The target was a CoA-binding domain-containing protein from Synergistales.

Target sequence: MEWERIIKEYVCSPCKVAVLGATVETGKPVSGVLSYLKSREFVIYPVNPKYIGLKIFDLDFYSSIKGIPEAIDILLVFIGPKNQGFLLDELKQIAYKPIIWFQPGAQNPQLEEKLKELGYDVVSGECIMAVHSTNCR

Starting minibinder sequence: MSELEKIFEELLKVKDSEEFVELFDRASDVIRNISSEELIKKGKKYLKKIKKEIKDEEDYEMKLSYFIALISLHPNYKEVKSNLEDLLEDYQ

The two are predicted to dock like this:
């Protein structure tokens, strides 16, 4: 999928976003991006098994992508590359292919290449908040 | 003090993501319209300052991540990032 199409259809048109590496700590960068997207009418699913039963900005945490009760459009990756070993296997357990969006610092060239070979759309090292601010409205 | 310098001084004092998002929104026009050269020059000064002065690793990582988000607003941010990359390698 072309970059301009991703921007138009999935960034400037609020969609469903799972946030891998979300936390209850409001001071973390992931929490700022989550807050920004929520304020822009995105539907947000925080994913972190560590925080099941807790909330961030009144949003419940999910333990996995499969546990989210609907198809998501973007999987937003904040966890570092050395913590991503499970990701491919978890993605194979869902029947659809979200855009896999690696935030700055989360890039994993080897995994990204493999995901592209499997037919995923991959965004690498772009800040979704900055992309939205620059290109939308 | 320049508008960019004021933004970076505020960034040093940011305590949480709510404060950062407010700063991010206010900084957008300044970052978008400043020259790549000025952003690189002042960005290097900021990155060296946080590396020297911020002792708490989590606070350092937070300030670094927020800085990256701010410079991503610039129309030529790939060029800006490339010129700052040595100072940003601590992120890994």
């Amino acid at each position: 999928m072309e970059w301009e199409r991703i921007i138009k259809e999935y960034v400037c048109s609020p969609c469903k976003v799972a946030v891998l590496g979300a936390t209850v700590e409001t001071g973390k960068p992931v929490s700022g991006v989550l807050s920004y997207l929520k304020s822009r009418e995105f539907v947000i699913y925080p994913v972190n098994p560590k925080y099941i039963g807790l909330k961030i900005f009144d949003l419940d945490f999910y333990s996995s992508i499969k546990g989210i009760p609907e198809a998501i459009d973007i999987l937003l990756v904040f966890i570092g590359p050395k913590n991503q070993g499970f990701l491919l296997d978890e993605l194979k357990q869902i029947a659809y292919k979200p855009i896999i969006w690696f935030q700055p610092g989360a890039q994993n060239p080897q995994l990204e290449e493999k995901l592209k070979e499997l037919g995923y759309d991959v965004v690498s090292g772009e800040c979704i908040m900055a992309v939205h601010s620059t290109n939308c409205r | 003090m320049s508008e960019l310098e004021k933004i970076f001084e505020e960034l040093l004092k940011v305590k949480d993501s709510e404060e950062f998002v407010e700063l991010f929104d206010r900084a957008s026009d300044v970052i978008r319209n400043i020259s790549s050269e000025e952003l690189i020059k002042k960005g290097k000064k900021y990155l060296k300052k946080i590396k020297k002065e911020i002792k708490d690793e989590e606070d350092y990582e937070m300030k670094l991540s927020y800085f990256i988000a701010l410079i991503s607003l610039h129309p030529n941010y790939k060029e800006v990032k490339s010129n700052l990359e040595d100072l940003l390698e601590d992120y890994q």

All structures and binding effects here are model predictions, and experiments might show otherwise.

Round 1 made the change M62D in helix 4 of the binder, where the methionine had rested against G27 in a target loop. The variant was predicted to bind the target far better, and it became the parent, the design on which further changes were made. The aspartate lay against target K28 and P29 and formed a salt bridge with the lysine, while binder E58 no longer sat near the like charge of target E25. A better match of charges along this loop probably explained the gain.

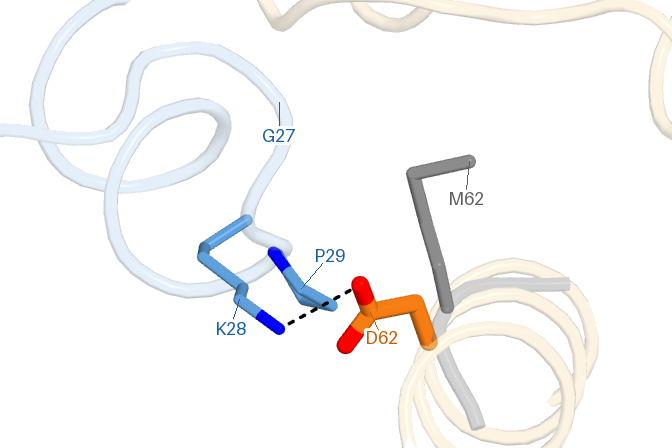
M62D beside target G27, K28 and P29, with the old side chain gray, the new one orange and target residues blue. Dashes in these pictures mark polar contacts in a single prediction; the text goes by what most predictions agree on, which may be fewer bonds.

Round 2 tried L73W, also in helix 4, where the leucine had packed against target A130. With this change applied, predicted binding fell sharply, and the parent was kept. The variant could not be placed reliably on the target, so its contacts were unknown. Tryptophan may have been too bulky to fit against the target helix.

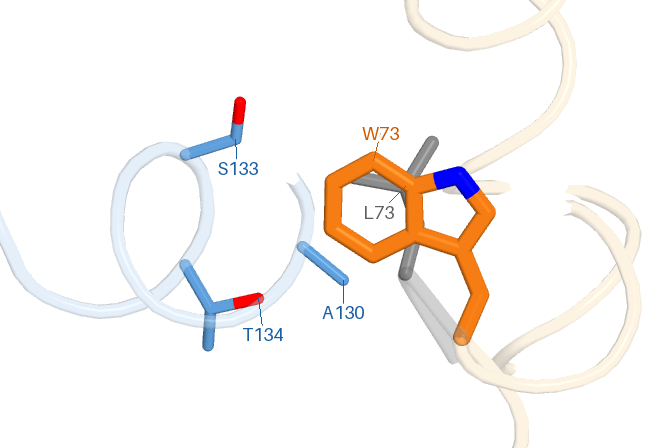
L73W near target A130, S133 and T134.

Round 3 introduced S28R in helix 2, replacing a serine that only grazed target S133. The mutant looked like an improvement in the predictions and became the parent. The arginine hydrogen-bonded to both the backbone and the side chain of S133, while binder R32 gave up its own bond to that backbone and settled against target T134. The longer side chain seemed to bring hydrogen-bond donors to where serine could hardly reach.

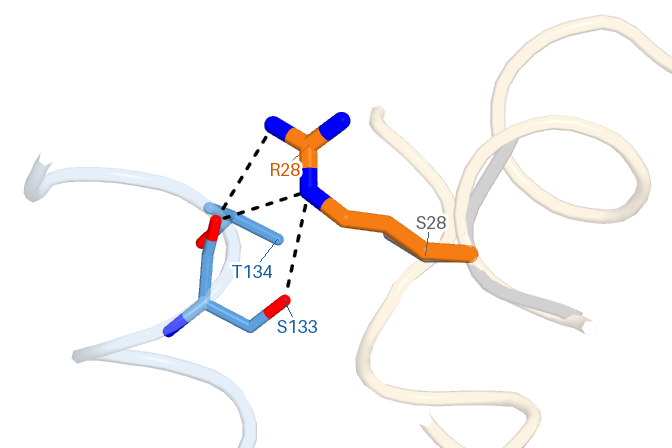
S28R with target S133 and T134.

Round 4 combined I68V and S72D in helix 4, K78R in helix 5 and Q92E at the binder's tail. On the target, the isoleucine had packed against P104, while the serine had brushed C127 and A130, the lysine E126, and the glutamine P104 and Q107. Together these made a likely poorer binder than the parent, and they were dropped. V68 kept the P104 contact, D72 pressed on C127, R78 formed a salt bridge with E126, and E92 skimmed target G105. Stripping water from an aspartate beside a fairly nonpolar patch may have cost more than the salt bridge returned, though no change was isolated.

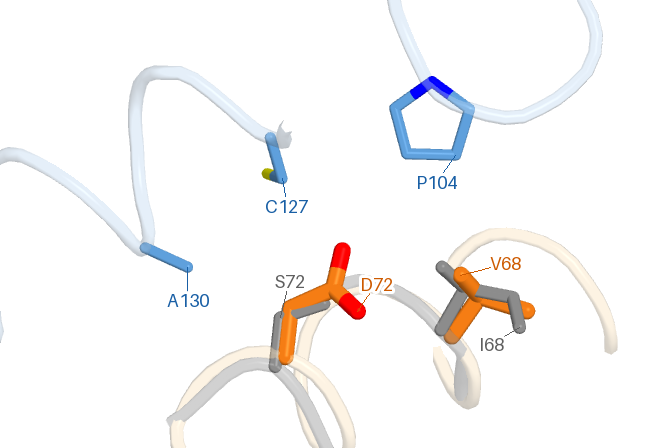
S72D and I68V facing target P104, C127 and A130.

Round 5 brought together V21W in helix 2, Y66H in helix 4, and D90S and Q92Y in the tail. The valine had nestled against target G32, Y36 and M129, and the tyrosine had bonded to the backbone of target G27 while leaning on P29. The tail residues had lightly touched target P104, G105 and Q107. The variant's predicted affinity decreased greatly, and the parent stayed. No dependable complex emerged. Crowding by the tryptophan was one plausible cause, but the other changes could have contributed.

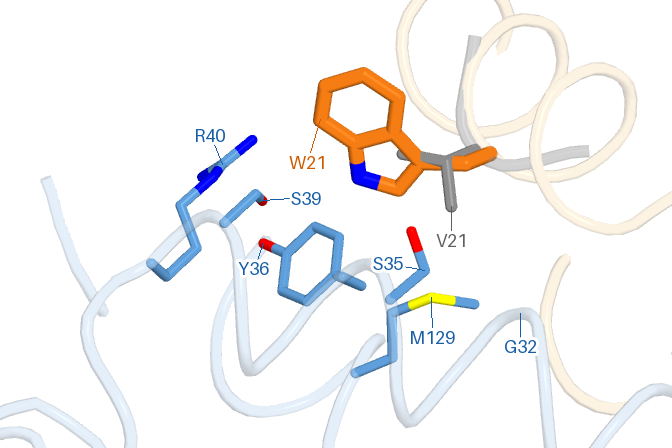
V21W among target residues including G32, Y36 and M129.

Round 6 tested S65Y in helix 4, where the serine had sat against target P29. The variant was predicted to bind about as well as the parent and was not adopted. The tyrosine kept P29, reached target F78 and P104, and hydrogen-bonded to Q103, while binder D16 lost its packing with target T26. The contacts did not explain why this wider footprint brought no clear gain.

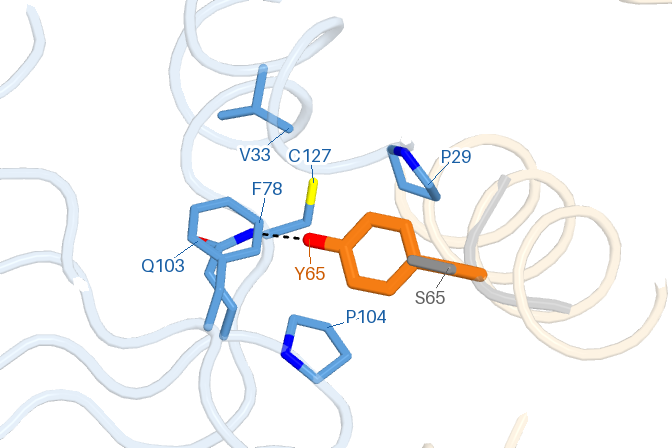
S65Y with target P29, V33, F78, Q103 and P104.

Round 7 made S17N in helix 2. The serine had packed against target S31 and shared a backbone-to-backbone hydrogen bond with target T26. With asparagine in place, modelled binding went down steeply, and the change was discarded. N17 touched target T26, S31 and G32 but lacked the backbone bond. Binder V21 and F24 also lost their packing against target Y36, although binder Y91 gained a bond to the backbone of target P104. The larger residue may have nudged helix 2 out of its seat.

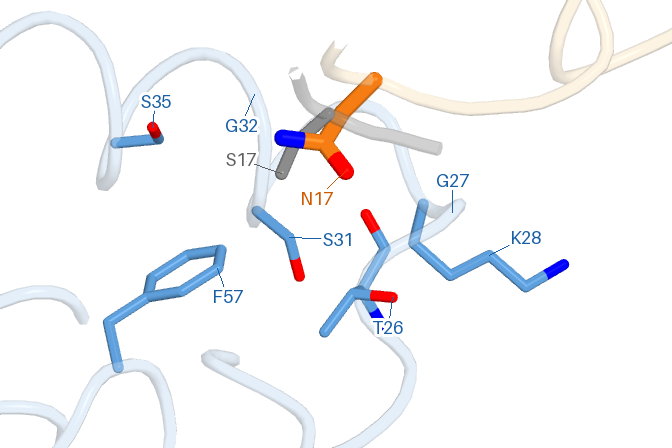
S17N beside target T26, G27, K28, S31 and G32.

Round 8 tried F24L in helix 2, where the phenylalanine had lain among target Y36, M129, A130 and S133. In the predictions, the mutant looked like a large step backward, so the parent stood. It had no trustworthy bound arrangement. Leucine is hydrophobic too, but it probably could not span the target helices as the broad, flat ring had.

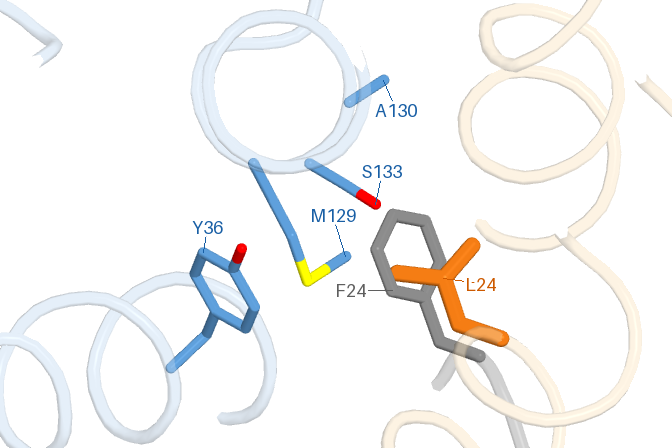
F24L facing target Y36, M129, A130 and S133.

Round 9 placed F20P one turn earlier in the same helix, replacing a ring that rested on target M129. The result was likely a far poorer binder than the parent, and it was set aside. No convincing complex was obtained. Proline lacks the backbone NH that a helix uses for hydrogen bonding, so it may have distorted helix 2 as well as removing a nonpolar contact.

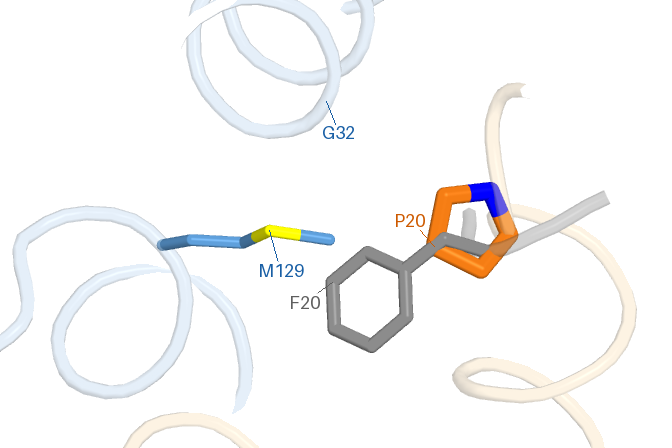
F20P near target G32 and M129, with the variant laid onto the parent's pose.

Round 10 combined F24M and R28Q in helix 2 with D62K and Y66F in helix 4. The phenylalanine had filled the patch around target M129, the arginine had bonded to target S133, the aspartate had paired with target K28, and the tyrosine had bonded to target G27. Computed affinity decreased greatly, and nothing was carried forward. The binding geometry was uncertain and no single change could be blamed, though D62K would put a positive charge beside a lysine and Y66F removed a hydrogen-bonding hydroxyl.

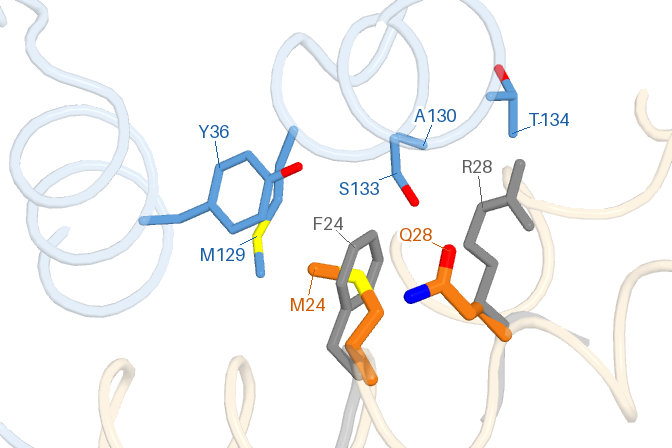
F24M and R28Q near target Y36, M129, S133 and T134, with the variant laid onto the parent's pose.

Round 11 returned to helix 4 with L73Y. In this parent, the leucine made only glancing contact with target A130, S133 and T134. The variant was predicted to bind far worse and was not kept. It found no well-defined position on the target, which suggested that light contact need not mean room for a larger residue.

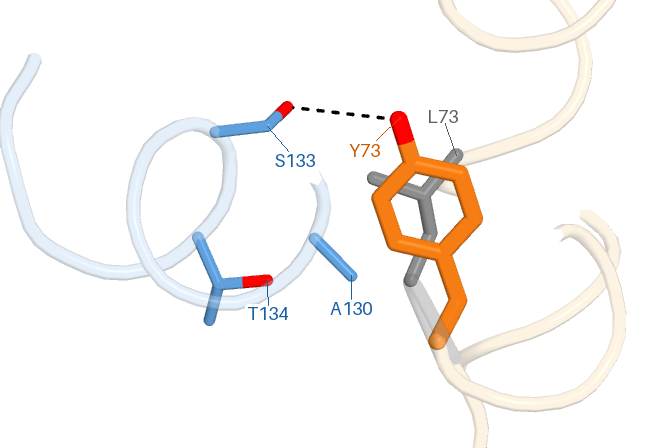
L73Y beside target A130, S133 and T134.

Round 12 tried L73F on the same leucine, at the edge of the same target helix. With phenylalanine there, binding was expected to drop a long way, and leucine stayed. The complex was again unresolved. Phenylalanine has no polar group, so the bulk or rigid shape shared by all three aromatic replacements was the likelier problem.

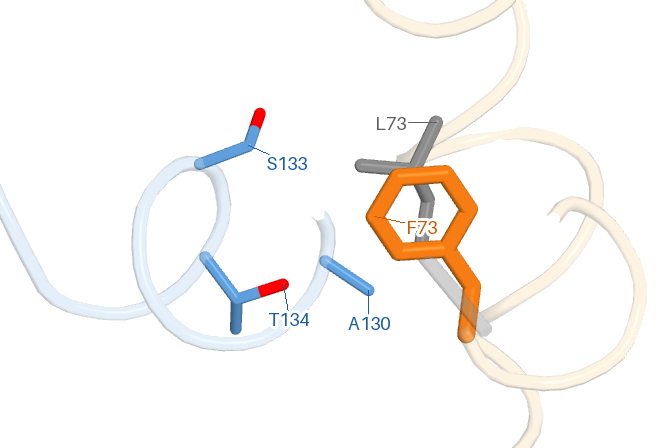
L73F facing target A130, S133 and T134.

Round 13 reversed a charge with D16R, in the loop before helix 2, where the aspartate had leaned on target T26. The mutant looked like a wash in the predictions, and the parent was retained. The arginine only brushed target T26 and G27. Charge seemed to matter little here, perhaps because either side chain could point toward solvent.

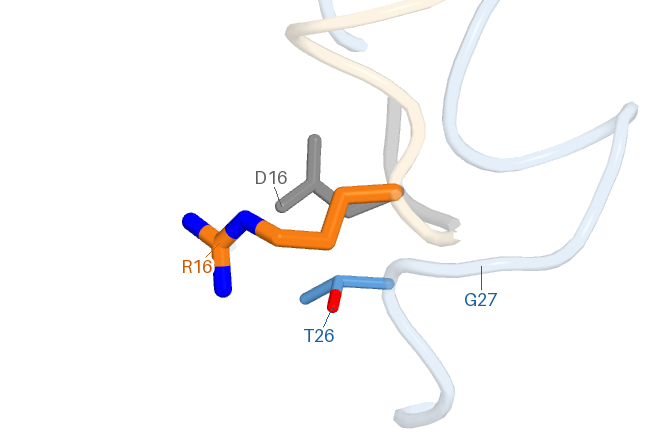
D16R next to target T26 and G27.

Round 14 made F24I, replacing the helix 2 ring that contacted target Y36, M129, A130 and S133. This gave a likely much poorer binder than the parent, and it was rejected. As with leucine, no reliable placement emerged. Hydrophobic character alone appeared insufficient, pointing to a need for the ring's size and shape.

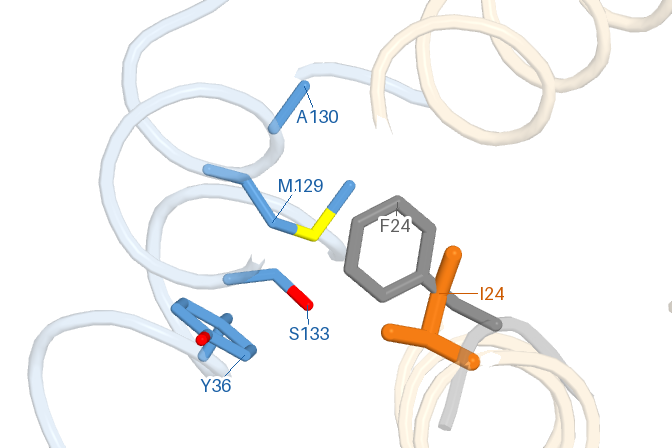
F24I among target Y36, M129, A130 and S133.

Round 15 tested Y77H in helix 5, where the tyrosine had hydrogen-bonded to target E126. The variant's predicted affinity was roughly maintained, and the parent stayed. The shorter histidine scarcely reached E126. That bond was probably worth little, as often happens when water can satisfy the same groups.

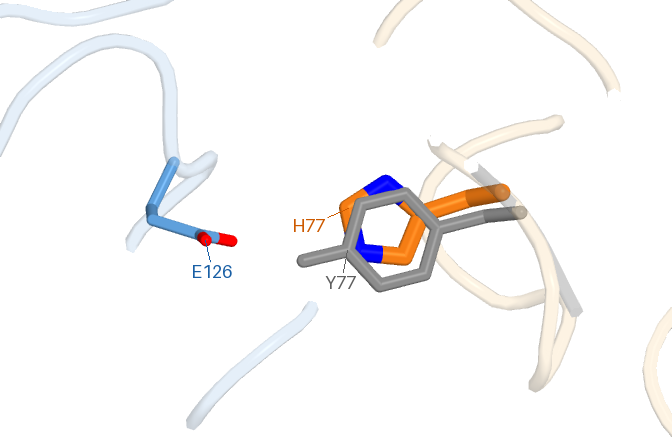
Y77H with target E126.

Round 16 tried R28K in helix 2, where the arginine had bonded to the backbone and side chain of target S133. The variant was predicted to bind about as well, and arginine was retained. The lysine kept only the backbone bond. A long, positively charged donor reaching that backbone therefore seemed sufficient, which also fitted the earlier advantage over serine.

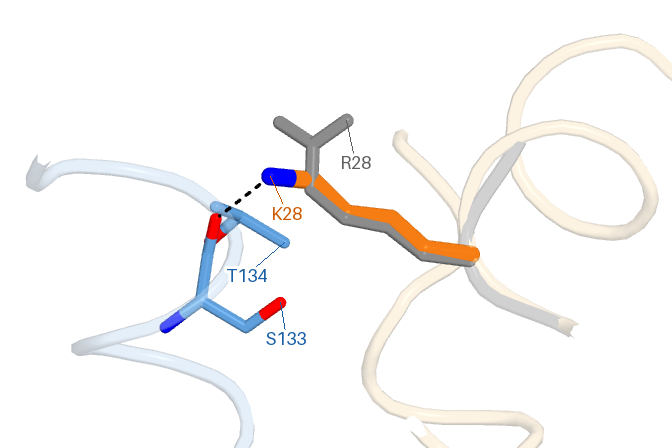
R28K beside target S133 and T134.

Round 17 combined D16T in the loop before helix 2, F24L within that helix, A69E in helix 4 and K81A in helix 5. On the target, the aspartate had rested on T26 and the phenylalanine on the patch around M129, while the alanine had grazed C127 and A130 and the lysine G125. With these applied, computed binding went down sharply, and all were dropped. There was no credible complex to inspect. F24L alone had produced a large loss and could account for this one, leaving the other changes unjudged.

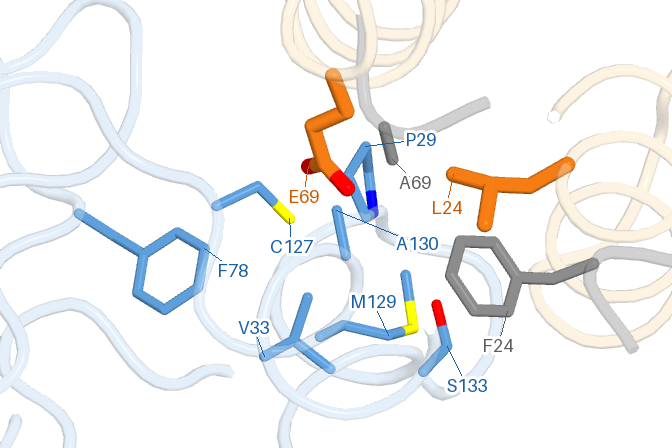
F24L and A69E near target residues including F78, C127, M129 and A130.

Round 18 joined S17I and R28L in helix 2 with Y66F in helix 4 and Q92T in the tail. The serine, arginine and tyrosine had hydrogen-bonded to target T26, S133 and G27 respectively, and the glutamine had skimmed target P104 and Q107. As modelled, the mutant looked like a major step backward, and the parent stood. Its position on the target was unclear. Crowding at position 17 and the loss of donors at 28 and 66 were plausible causes that could not be separated.

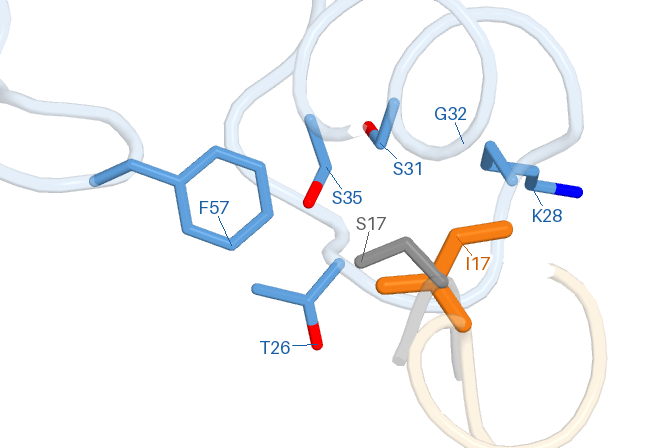
S17I with target T26, K28, S31 and G32.

Round 19 combined L12Y in helix 1, D25E in helix 2, and S65Y and I68V in helix 4. The leucine had made no lasting target contact, the aspartate had formed a salt bridge with target R40, and the serine and isoleucine had packed against target P29 and P104 respectively. The combination was likely a better binder than the parent and replaced it.

Y12 still had no lasting contact, while binder E25 and V68 kept their partners. Y65 lay against target P29, V33, F78 and P104 and bonded to Q103. Binder S17 moved its backbone-to-backbone bond from target T26 to G27, gained a bond to the backbone of target K28 and lost its packing with S31, while binder D16 shifted onto G27. Since S65Y alone had been neutral and I68V had appeared in a poorer variant, no single change could take the credit. The smaller valine may have helped the tyrosine settle, but that pairing was never tested by itself.

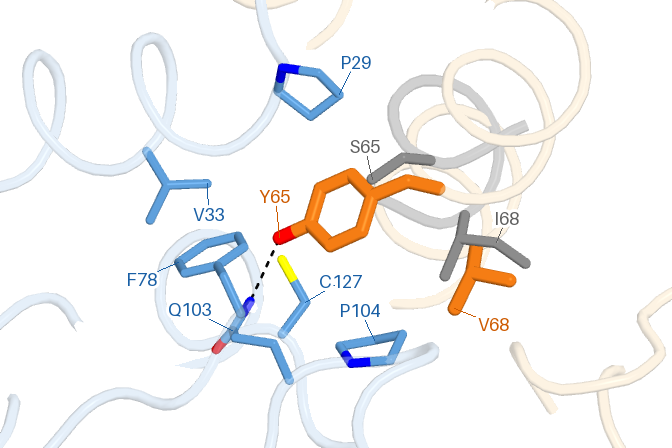
S65Y and I68V facing target P29, V33, F78, Q103 and P104.

The round 19 variant ranked best overall and was predicted to bind far better than the start, with a confidently modelled interface. It carried L12Y, D25E, S28R, M62D, S65Y and I68V.

Final minibinder sequence: MSELEKIFEELYKVKDSEEFVELFERARDVIRNISSEELIKKGKKYLKKIKKEIKDEEDYEDKLYYFVALISLHPNYKEVKSNLEDLLEDYQ

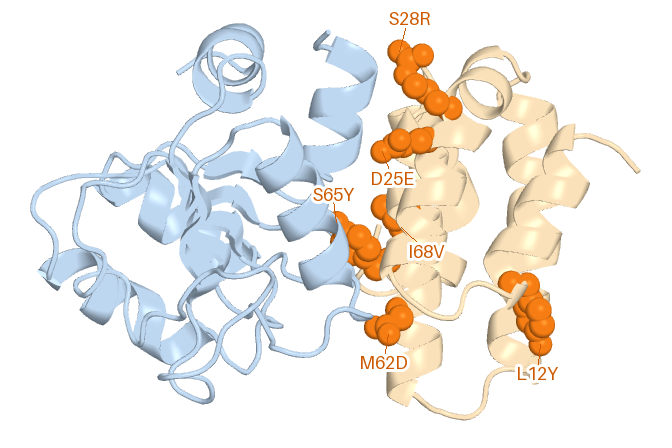
The whole final complex, with the target pale blue, the binder pale orange and side chains that differ from the start as orange spheres.

Against this target, the predictions favored a nonpolar face on binder helix 2, with F20, V21 and especially the ring of F24 covering the patch formed by target G32, M129, A130 and S133. Around it, they favored a small serine at binder position 17 beside the target's T26 loop, a long positive donor at 28 for target S133, and an aspartate at 62 for target K28. The best design also kept an acid at 25 for target R40 and Y66 against target G27 and P29, and it paired Y65 with V68 over target P104, an arrangement that gained only alongside other changes.

Binder positions 16 and 77 tolerated the single changes tried. The predictions disfavored aromatic rings at 73, leucine or isoleucine at 24, proline at 20 and asparagine at 17. Overall, they favored keeping the close fit of helix 2 and matching charges and hydrogen bonds around it, whereas extra contact alone did not ensure a better design.